# Designing a minibinder for an Rv3235 family protein

The target is an Rv3235 family protein from *Bifidobacterium pullorum*.

Target sequence: MNSDGGHEIARGVVSDDGIIHIELSKDPVSYHIVRCLADGITSEQSRSLAISSCWLVCMCTDVIRGRQTTARLQRRVTGECLQRLETLAQLMQDHVRSHRGPEDRLRFLPVVPHKLIGMFVSATTLELSAYLTIGRTQRWANLVLRRIGGRWMCTVADIG

Starting binder: RSLFDVPGAIALFLPWARRVIAEDGGHVSPSLARQLRFFRRMGEADPILRRQDRDRDRDRDRDR

In silico complex, binder last:
Amino acid sequence: MNSDGGHEIARGVVSDDGIIHIELSKDPVSYHIVRCLADGITSEQSRSLAISSCWLVCMCTDVIRGRQTTARLQRRVTGECLQRLETLAQLMQDHVRSHRGPEDRLRFLPVVPHKLIGMFVSATTLELSAYLTIGRTQRWANLVLRRIGGRWMCTVADIG
Amino acid sequence: RSLFDVPGAIALFLPWARRVIAEDGGHVSPSLARQLRFFRRMGEADPILRRQDRDRDRDRDRDR
């Protein structure tokens, strides 16, 4: 018997695995998201949040490096998260002005997400780590999404 | 089917994390500490890794 009908050891812990095609990127993004079945999250919701997280990682990174304003994030991130991103963007801008180096050149290169790995820590909280590149520079971002008022909002966006 | 799994993610993450720590003089930032804890929890909870552990235990028992 290659499988049994129950995953009794996992106690209803499963993963959602797949790929996301981003319109402006040639390479798809792979995702792996773990969830507890008792939380009532569907595979479709998990995938939808993975897609949202790809956009958030790219947008938040572009905000921090000065390529975008926070305007498109107003309905996707909490006010506190938005203020943190604006503070980081100002700090990055001040750093670039004070130091000359490869970071100035990297601002012109696109953010390319590659992998998402995540876990629903509850029915209302998703933690993710995202692997992305800017040219040859590797970055790992951490996102926390929480369901607030019937919507999933990003409460943490730490771009490494 | 996805080629991405938890061991593959850790294999990409750990060398990067070590370089960041080295560049910071051995300091682990709160943000990086959170990511390290996240990957530890992923390794403990991941259903694919739990199946692999069960399969190895079953194979080891058969070989005795």
């Amino acid at each position: 018997m290659n499988s049994d009908g129950g995953h009794e050891i996992a106690r209803g812990v499963v993963s959602d695995d797949g790929i996301i095609h981003i319109e402006l990127s040639k390479d798809p993004v792979s995702y792996h998201i773990v969830r507890c079945l008792a939380d009532g999250i569907t595979s479709e919701q998990s995938r939808s949040l993975a897609i949202s997280s790809c956009w958030l990682v790219c947008m938040c990174t572009d905000v921090i490096r000065g390529r975008q304003t926070t305007a498109r994030l107003q309905r996707r991130v909490t006010g506190e998260c938005l203020q943190r991103l604006e503070t980081l963007a100002q700090l990055m801008q001040d750093h670039v002005r004070s130091h000359r180096g490869p970071e100035d050149r990297l601002r012109f290169l696109p953010v390319v997400p590659h992998k998402l790995i995540g876990m629903f820590v509850s029915a209302t909280t998703l933690e993710l780590s995202a692997y992305l590149t800017i040219g040859r520079t590797q970055r790992w971002a951490n996102l926390v999404l929480r369901r607030i008022g019937g919507r999933w909002m990003c409460t943490v966006a730490d771009i490494g | 089917r996805s080629l991405f799994d938890v061991p593959g993610a850790i294999a990409l993450f750990l060398p990067w994390a070590r370089r960041v720590i080295a560049e910071d003089g051995g300091h682990v930032s709160p943000s990086l500490a959170r990511q390290l804890r996240f990957f530890r929890r992923m390794g403990e909870a991941d259903p694919i890794l739990r199946r692999q552990d069960r399969d190895r235990d079953r194979d080891r028992d058969r070989d005795r």

All structures and binding effects described here are computed, not measured.

## The binder's N-terminal loop and two helices

In the binder's first helix, Ala9 grazes target Ile117 and Trp140, while Phe13 rests on Trp140. What happens with Ala9Val and Phe13Leu?

The mutant is predicted to weaken binding. Val9 only brushes target Lys115 and Trp140, and Leu13 still meets Trp140. Leucine may match the flat indole less well than an aromatic ring does, though either substitution could be responsible.

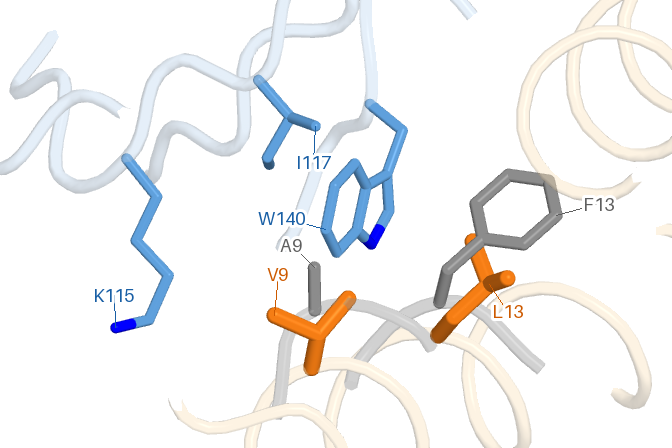
Ala9Val and Phe13Leu near target Lys115, Ile117 and Trp140, with old side chains gray, new ones orange and target residues blue. These views use one predicted model apiece and draw its polar contacts as dashes; only those that persist from model to model count as bonds in the text.

Phe4, in the binder's N-terminal loop, lies against target Ser30, Lys115, Leu116 and Ile117; Arg50, in the second helix, has no lasting contact. How do Phe4Trp and Arg50Lys fare?

They come out behind in the prediction. Trp4 trades target Ser30 for His32, and Lys50 stays free. The larger ring may fit this site less comfortably.

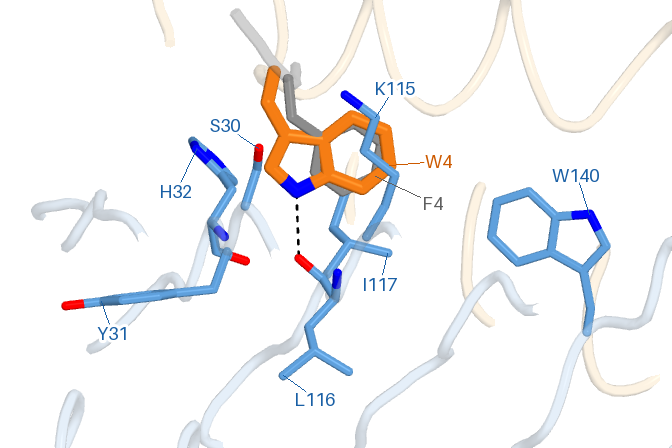
Phe4Trp beside target Ser30, His32 and Lys115 to Ile117.

Neither Ile48 nor Arg54, both in the binder's second helix, holds on to the target. Do Ile48Met and Arg54His matter?

The pair is computed to be unfavorable. Neither new side chain engages the target, so contacts leave the result unexplained.

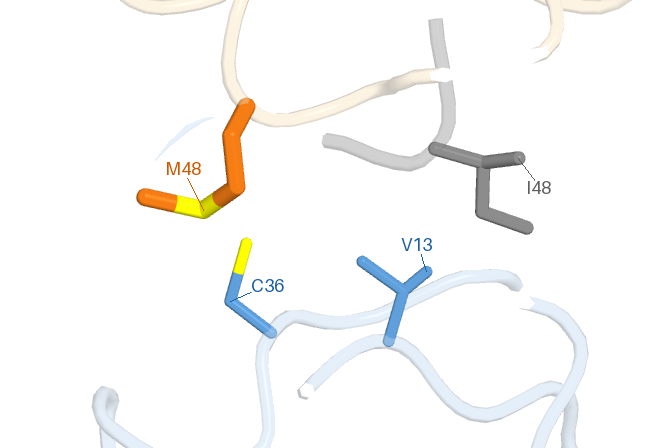
Ile48Met near target Val13 and Cys36, with the old binder overlaid on the new pose.

## The target's strands from Ile117 to Trp140

Binder Phe38, in the second helix, covers target Ile117, Gly118, Glu127, Leu128 and Ser129. What follows from Phe38Tyr together with Phe13Trp, which enlarges the ring on target Trp140?

Binding is predicted to weaken sharply, and the binder can no longer be placed reliably. Both side chains grow, so crowding is plausible; tyrosine may also bury a hydroxyl that has no partner.

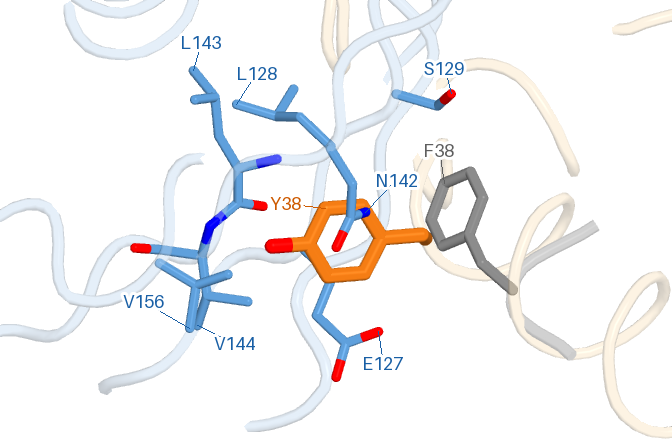
Phe38Tyr overlaid on the earlier pose, near target Glu127, Ser129 and Asn142.

What if Phe4Pro and Phe38Glu replace the binder's rings near target Lys115 and Glu127, respectively?

The mutant falls far behind in the prediction, with no dependable bound structure. Both rings are gone, and Glu38 would probably put a negative charge beside target Glu127.

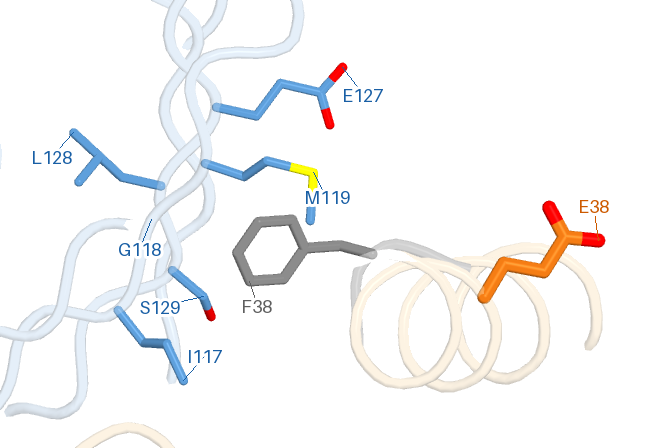
Phe38Glu overlaid on the earlier pose, near target Ile117, Gly118 and Glu127.

Both of those phenylalanines touch target Ile117. How do the uncharged polar substitutions Phe4His and Phe38Thr compare with the working design?

They are computed to be strongly unfavorable, leaving the binder's position uncertain. Threonine is probably too short to cover the same surface, and histidine is less hydrophobic than phenylalanine.

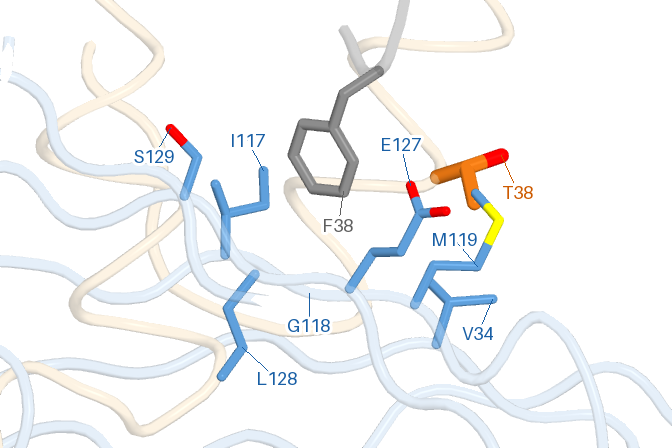
Phe38Thr overlaid on the earlier pose, near target Ile117, Gly118 and Ser129.

Binder Phe13 leans on target Trp140, whereas Arg51 in the second helix has no steady partner. What do Phe13His and Arg51Met do?

They are predicted to impair binding. His13 still touches Trp140 and Met51 stays free; binder Trp16 loses target Gly160 while Pro47 gains target Ile9. As with leucine, a smaller side chain at position 13 may cover the indole less well.

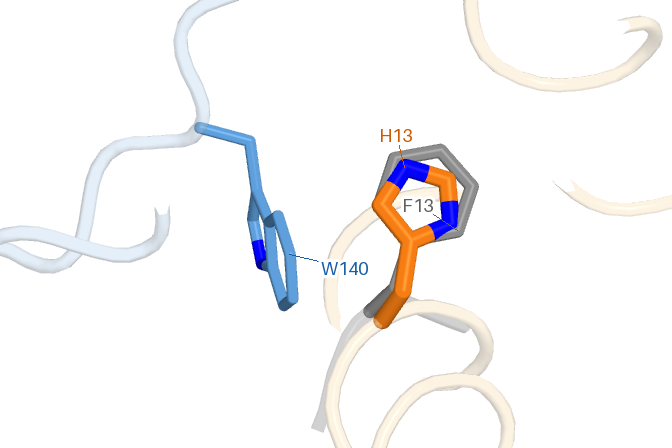
Phe13His beside target Trp140.

In the second helix, Arg41 forms a salt bridge with target Glu127, and Met42 nestles against target Val34, Ile117, Gly118 and Met119. What is the effect of Arg41Glu with Met42Arg?

Predicted binding weakens greatly, and no trustworthy arrangement emerges. Glu41 would face a like charge and Arg42 would bring a charge into a hydrophobic patch, either of which could be costly.

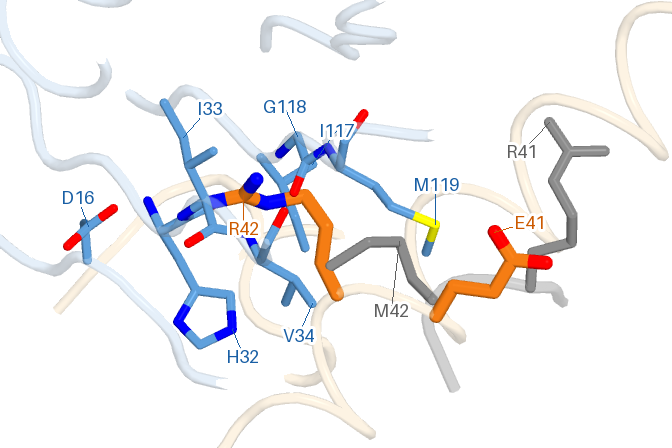
Arg41Glu and Met42Arg overlaid on the earlier pose, near target Val34, Ile117 and Met119.

Phe13Tyr adds a hydroxyl to the binder's ring on target Trp140, and Phe38Lys puts a positive charge where a ring meets target Glu127. How does this mutant do?

It comes out far behind in the prediction, without a settled binding mode. Any attraction to Glu127 apparently fails to compensate for lost packing, although Tyr13 may share the blame.

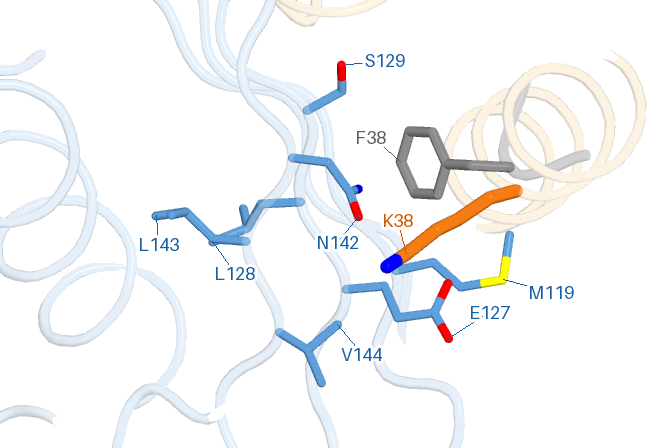
Phe38Lys overlaid on the earlier pose, near target Glu127, Ser129 and Asn142.

## Around target Asp17 and Lys115

Binder Leu3, in the N-terminal loop, and Asp24, in the first helix, make no sustained target contact. What comes of Leu3Pro and Asp24Asn?

The mutant is predicted to strengthen binding and becomes the working design. Asn24 stays free and Pro3 merely skims target Asp17, but neighboring Phe4 gains a backbone hydrogen bond to Asp17 and packing against target Tyr31 and His32. Proline may stiffen the loop in a useful shape, though its effect is not isolated.

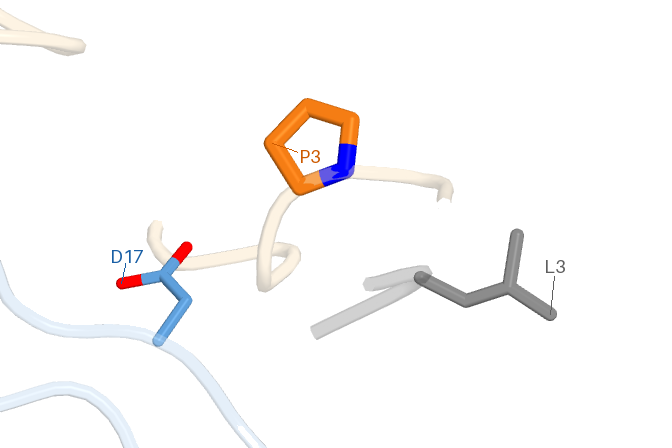
Leu3Pro near target Asp17, with the old binder overlaid on the new pose.

In the first helix, Leu12 sits against target Tyr131 and Trp140, while Pro15 has no regular contact. How do Leu12Gln and Pro15Ala perform?

They are computed to be favorable, and both are carried forward. Gln12 keeps the aromatic contacts and adds a hydrogen bond to target Lys115, suggesting that this site welcomes a polar tip. Ala15 stays off the target but may steady the helix by restoring a backbone NH.

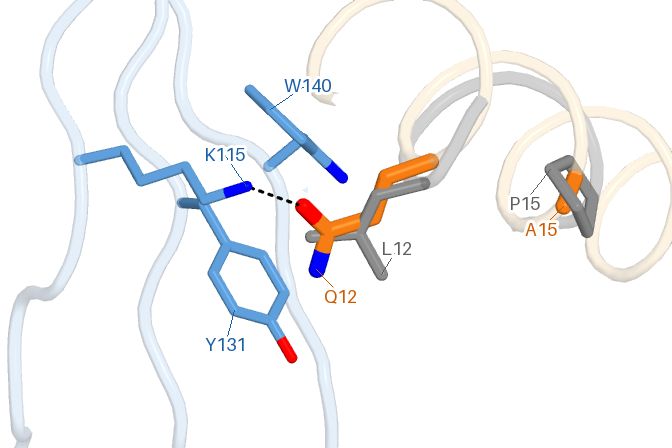
Leu12Gln and Pro15Ala, with target Lys115, Tyr131 and Trp140.

## The second helix and the region of target Val13

Binder Asp53 and Asp55 lie along the second helix without engaging the target. What do Asp53Glu and Asp55Glu change?

Predicted binding is essentially unchanged, so the working design stays. Binder Arg34 picks up target Asn142, but both glutamates remain free and preserve the charge, which probably explains the indifference.

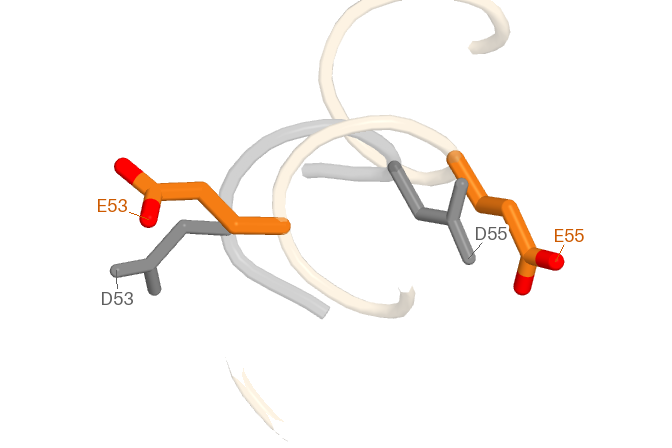
Asp53Glu and Asp55Glu, with no target residue near enough to show.

Pro47, within the same helix, touches target Val13, Val14 and Val34. What happens when Pro47Ile accompanies Asp55Glu, at that noncontacting position?

This mutant comes out ahead in the prediction and becomes the working design. Ile47 itself has no stable contact; instead, binder Leu49 takes up target Val13 and Val14. Binder Gln35 gains a hydrogen bond to target Ser129, while Asp46 loses one to target His32. Removing proline may let the helix settle differently, and the preceding neutral result makes Asp55Glu the less likely cause.

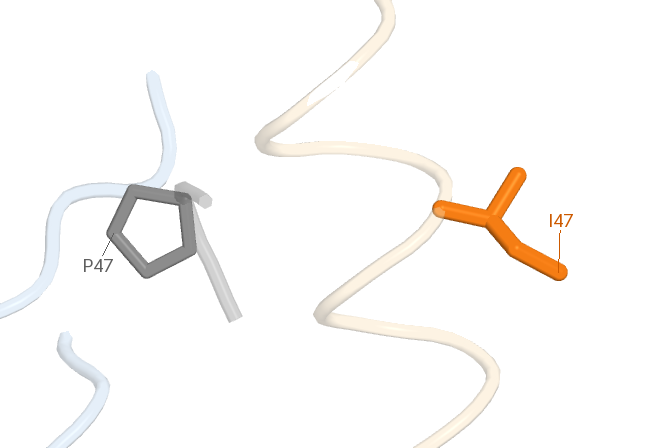
Pro47Ile with the old binder overlaid on the new pose and no target residue near enough to show.

In the working design, Val6 in the first helix touches target His32, and Gln52 in the second hydrogen-bonds to the backbone of target Val13. How do Val6Asn and Gln52Glu fare?

They are predicted to impair binding severely. Glu52 keeps the backbone bond and touches target Gly12, but Asn6 lets go of His32. Binder Phe4, Ser31 and Gln35 also lose contacts with target Tyr31, Asp158 and Ser129, respectively. Losing valine's hydrophobic contact may loosen the interface, though the new charge could contribute.

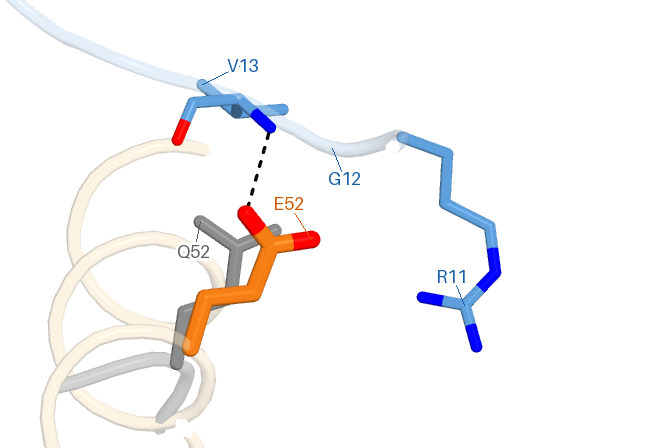
Gln52Glu near target Arg11, Gly12 and Val13.

## The loop site and the central strands

Binder Phe4 now bonds through its backbone to target Asp17 and lies against Ser30, Tyr31, His32, Lys115 and Ile117. What results from Phe4Asp plus Gln52Phe, which replaces the partner of target Val13?

The combination is computed to be unfavorable. Neither new residue keeps a steady contact, and binder Gln35 loses its bond to target Ser129. Aspartate offers little hydrophobic surface and may be repelled by Asp17, while phenylalanine's side chain cannot replace glutamine's hydrogen bond.

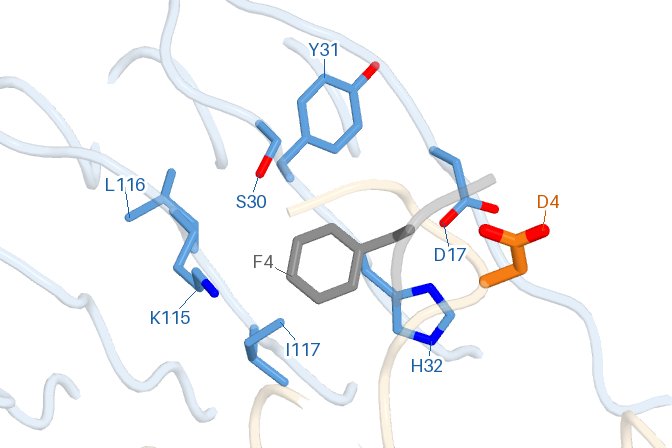
Phe4Asp near target Asp17, Tyr31, His32 and Lys115.

Binder Ala9 lightly contacts target Lys115, Ile117 and Trp140, and Arg41 touches target Met119 while pairing with Glu127. What about Ala9Pro and Arg41Met?

Binding is predicted to weaken. Met41 retains Met119 but cannot form the salt bridge. Pro9 packs against Ile117, yet binder Phe4 loses target Ser30, Tyr31 and Lys115. Both the missing charge pair and a proline-distorted helix are plausible causes.

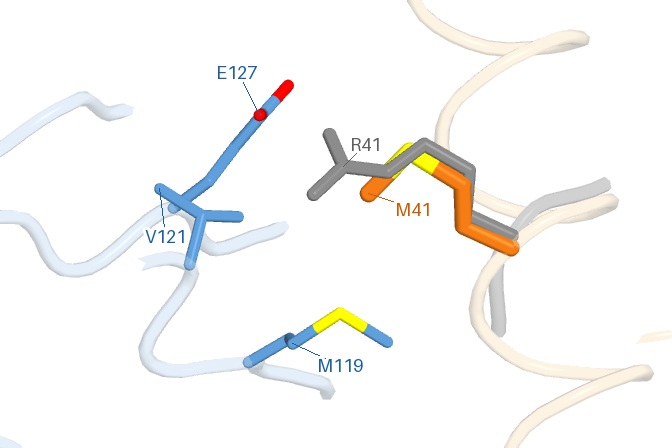
Arg41Met near target Met119, Val121 and Glu127.

Gln35, in the second helix, hydrogen-bonds to target Ser129 and the backbone of Trp140 and Ala141, and touches Asn142. How does Gln35His do alongside Phe4Met, at the loop site by target Tyr31 and His32?

The prediction is about level, and neither substitution is kept. Met4 preserves the packing but loses the backbone bond to target Asp17. His35 keeps the Ser129 bond and packs against Trp140, Ala141 and Asn142. Both seem to be workable stand-ins, unless their effects cancel.

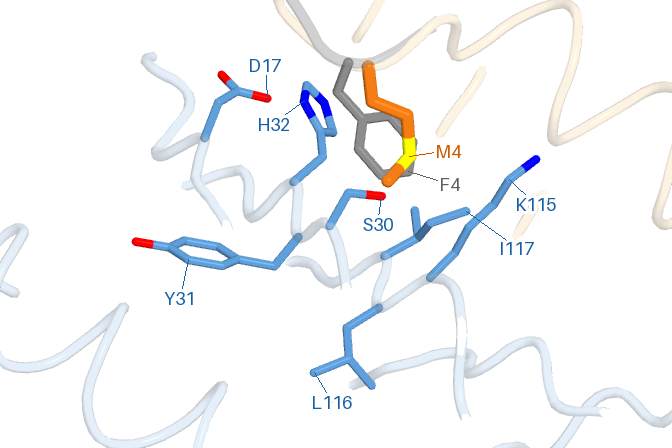
Phe4Met near target Ser30, Tyr31, His32 and Ile117.

What happens when Phe4Gln changes that same loop contact and Phe38Tyr changes the ring over target Gly118 and Ser129?

A large loss of binding is predicted, with no reliable placement of the binder. Both Tyr38 mutants thus behave alike, suggesting that the hydroxyl is poorly accommodated, although polar Gln4 could also hurt.

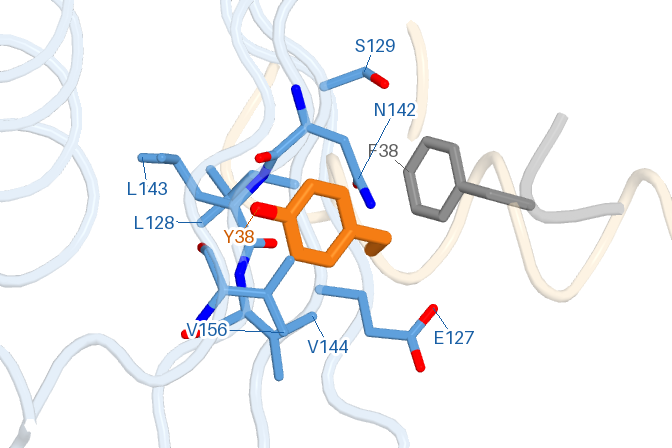
Phe38Tyr overlaid on the earlier pose, near target Glu127, Leu128 and Ser129.

Binder Gln12 hydrogen-bonds to target Lys115 and Tyr131 and packs against Tyr131 and Trp140; Ser31, in the second helix, touches target Asp158. What do Gln12Asn and Ser31Leu bring?

They make little difference to predicted binding and are not adopted. Asn12 keeps the packing and hydrogen-bonds to Trp140 instead, while Leu31 still touches Asp158. Binder Trp16 loses packing on target Gln138, and Gln35 its bond to target Ser129. Either amide appears acceptable at position 12.

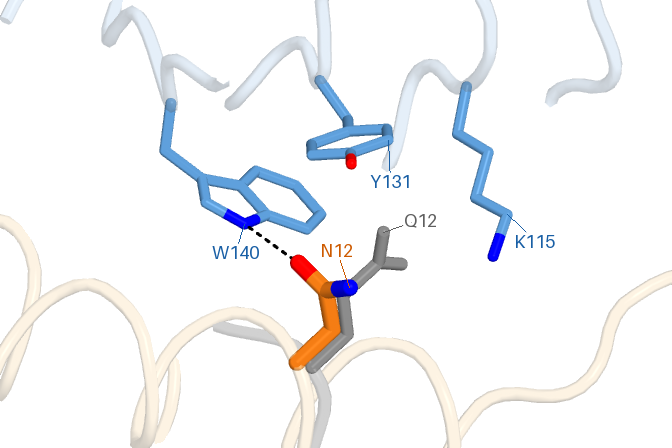
Gln12Asn near target Lys115, Tyr131 and Trp140.

## What this target wants from a binder

The best design carries Leu3Pro, Leu12Gln, Pro15Ala, Asp24Asn, Pro47Ile and Asp55Glu. It is predicted to bind far better than the starting binder, with a confidently modelled interface.

Final binder: RSPFDVPGAIAQFLAWARRVIAENGGHVSPSLARQLRFFRRMGEADIILRRQDRERDRDRDRDR

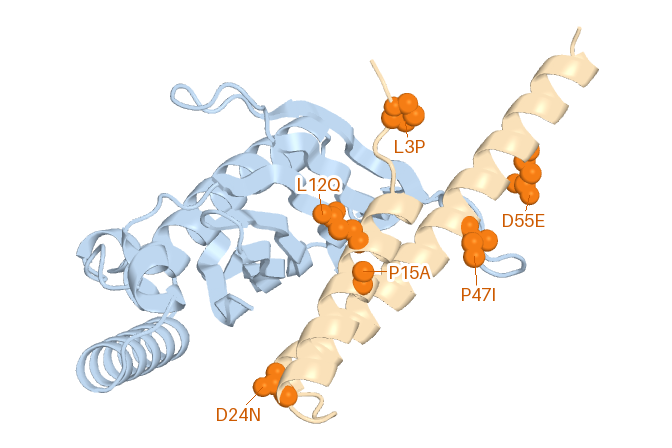
The final complex, with the target pale blue, the binder pale orange and side chains that differ from the start as orange spheres.

The predictions favor hydrophobic coverage of the target's strands around Ile117 and Trp140, supplied by binder Phe13, Trp16, Phe38, Phe39 and Met42. Trp16 and Phe39 were never varied. Every mutant replacing Phe38 is computed to be far worse, though each carries a second substitution. Near target His32, the predictions favor phenylalanine or methionine at binder position 4 and valine at 6.

Around this core, they favor an amide at binder position 12, glutamine or histidine at 35 facing target Ser129, and Arg41 opposite target Glu127. Binder Arg34 also pairs with target Asp158, while Ile48, Leu49 and Gln52 hold the region of target Val13. Proline appears useful at position 3 in the loop, whereas mutants that remove it from the helices come out ahead.

The predictions argue against replacing Phe13 or Phe38, even with other aromatics, putting charged or polar side chains on the hydrophobic sites, giving up the salt bridge to target Glu127, and introducing proline into a helix.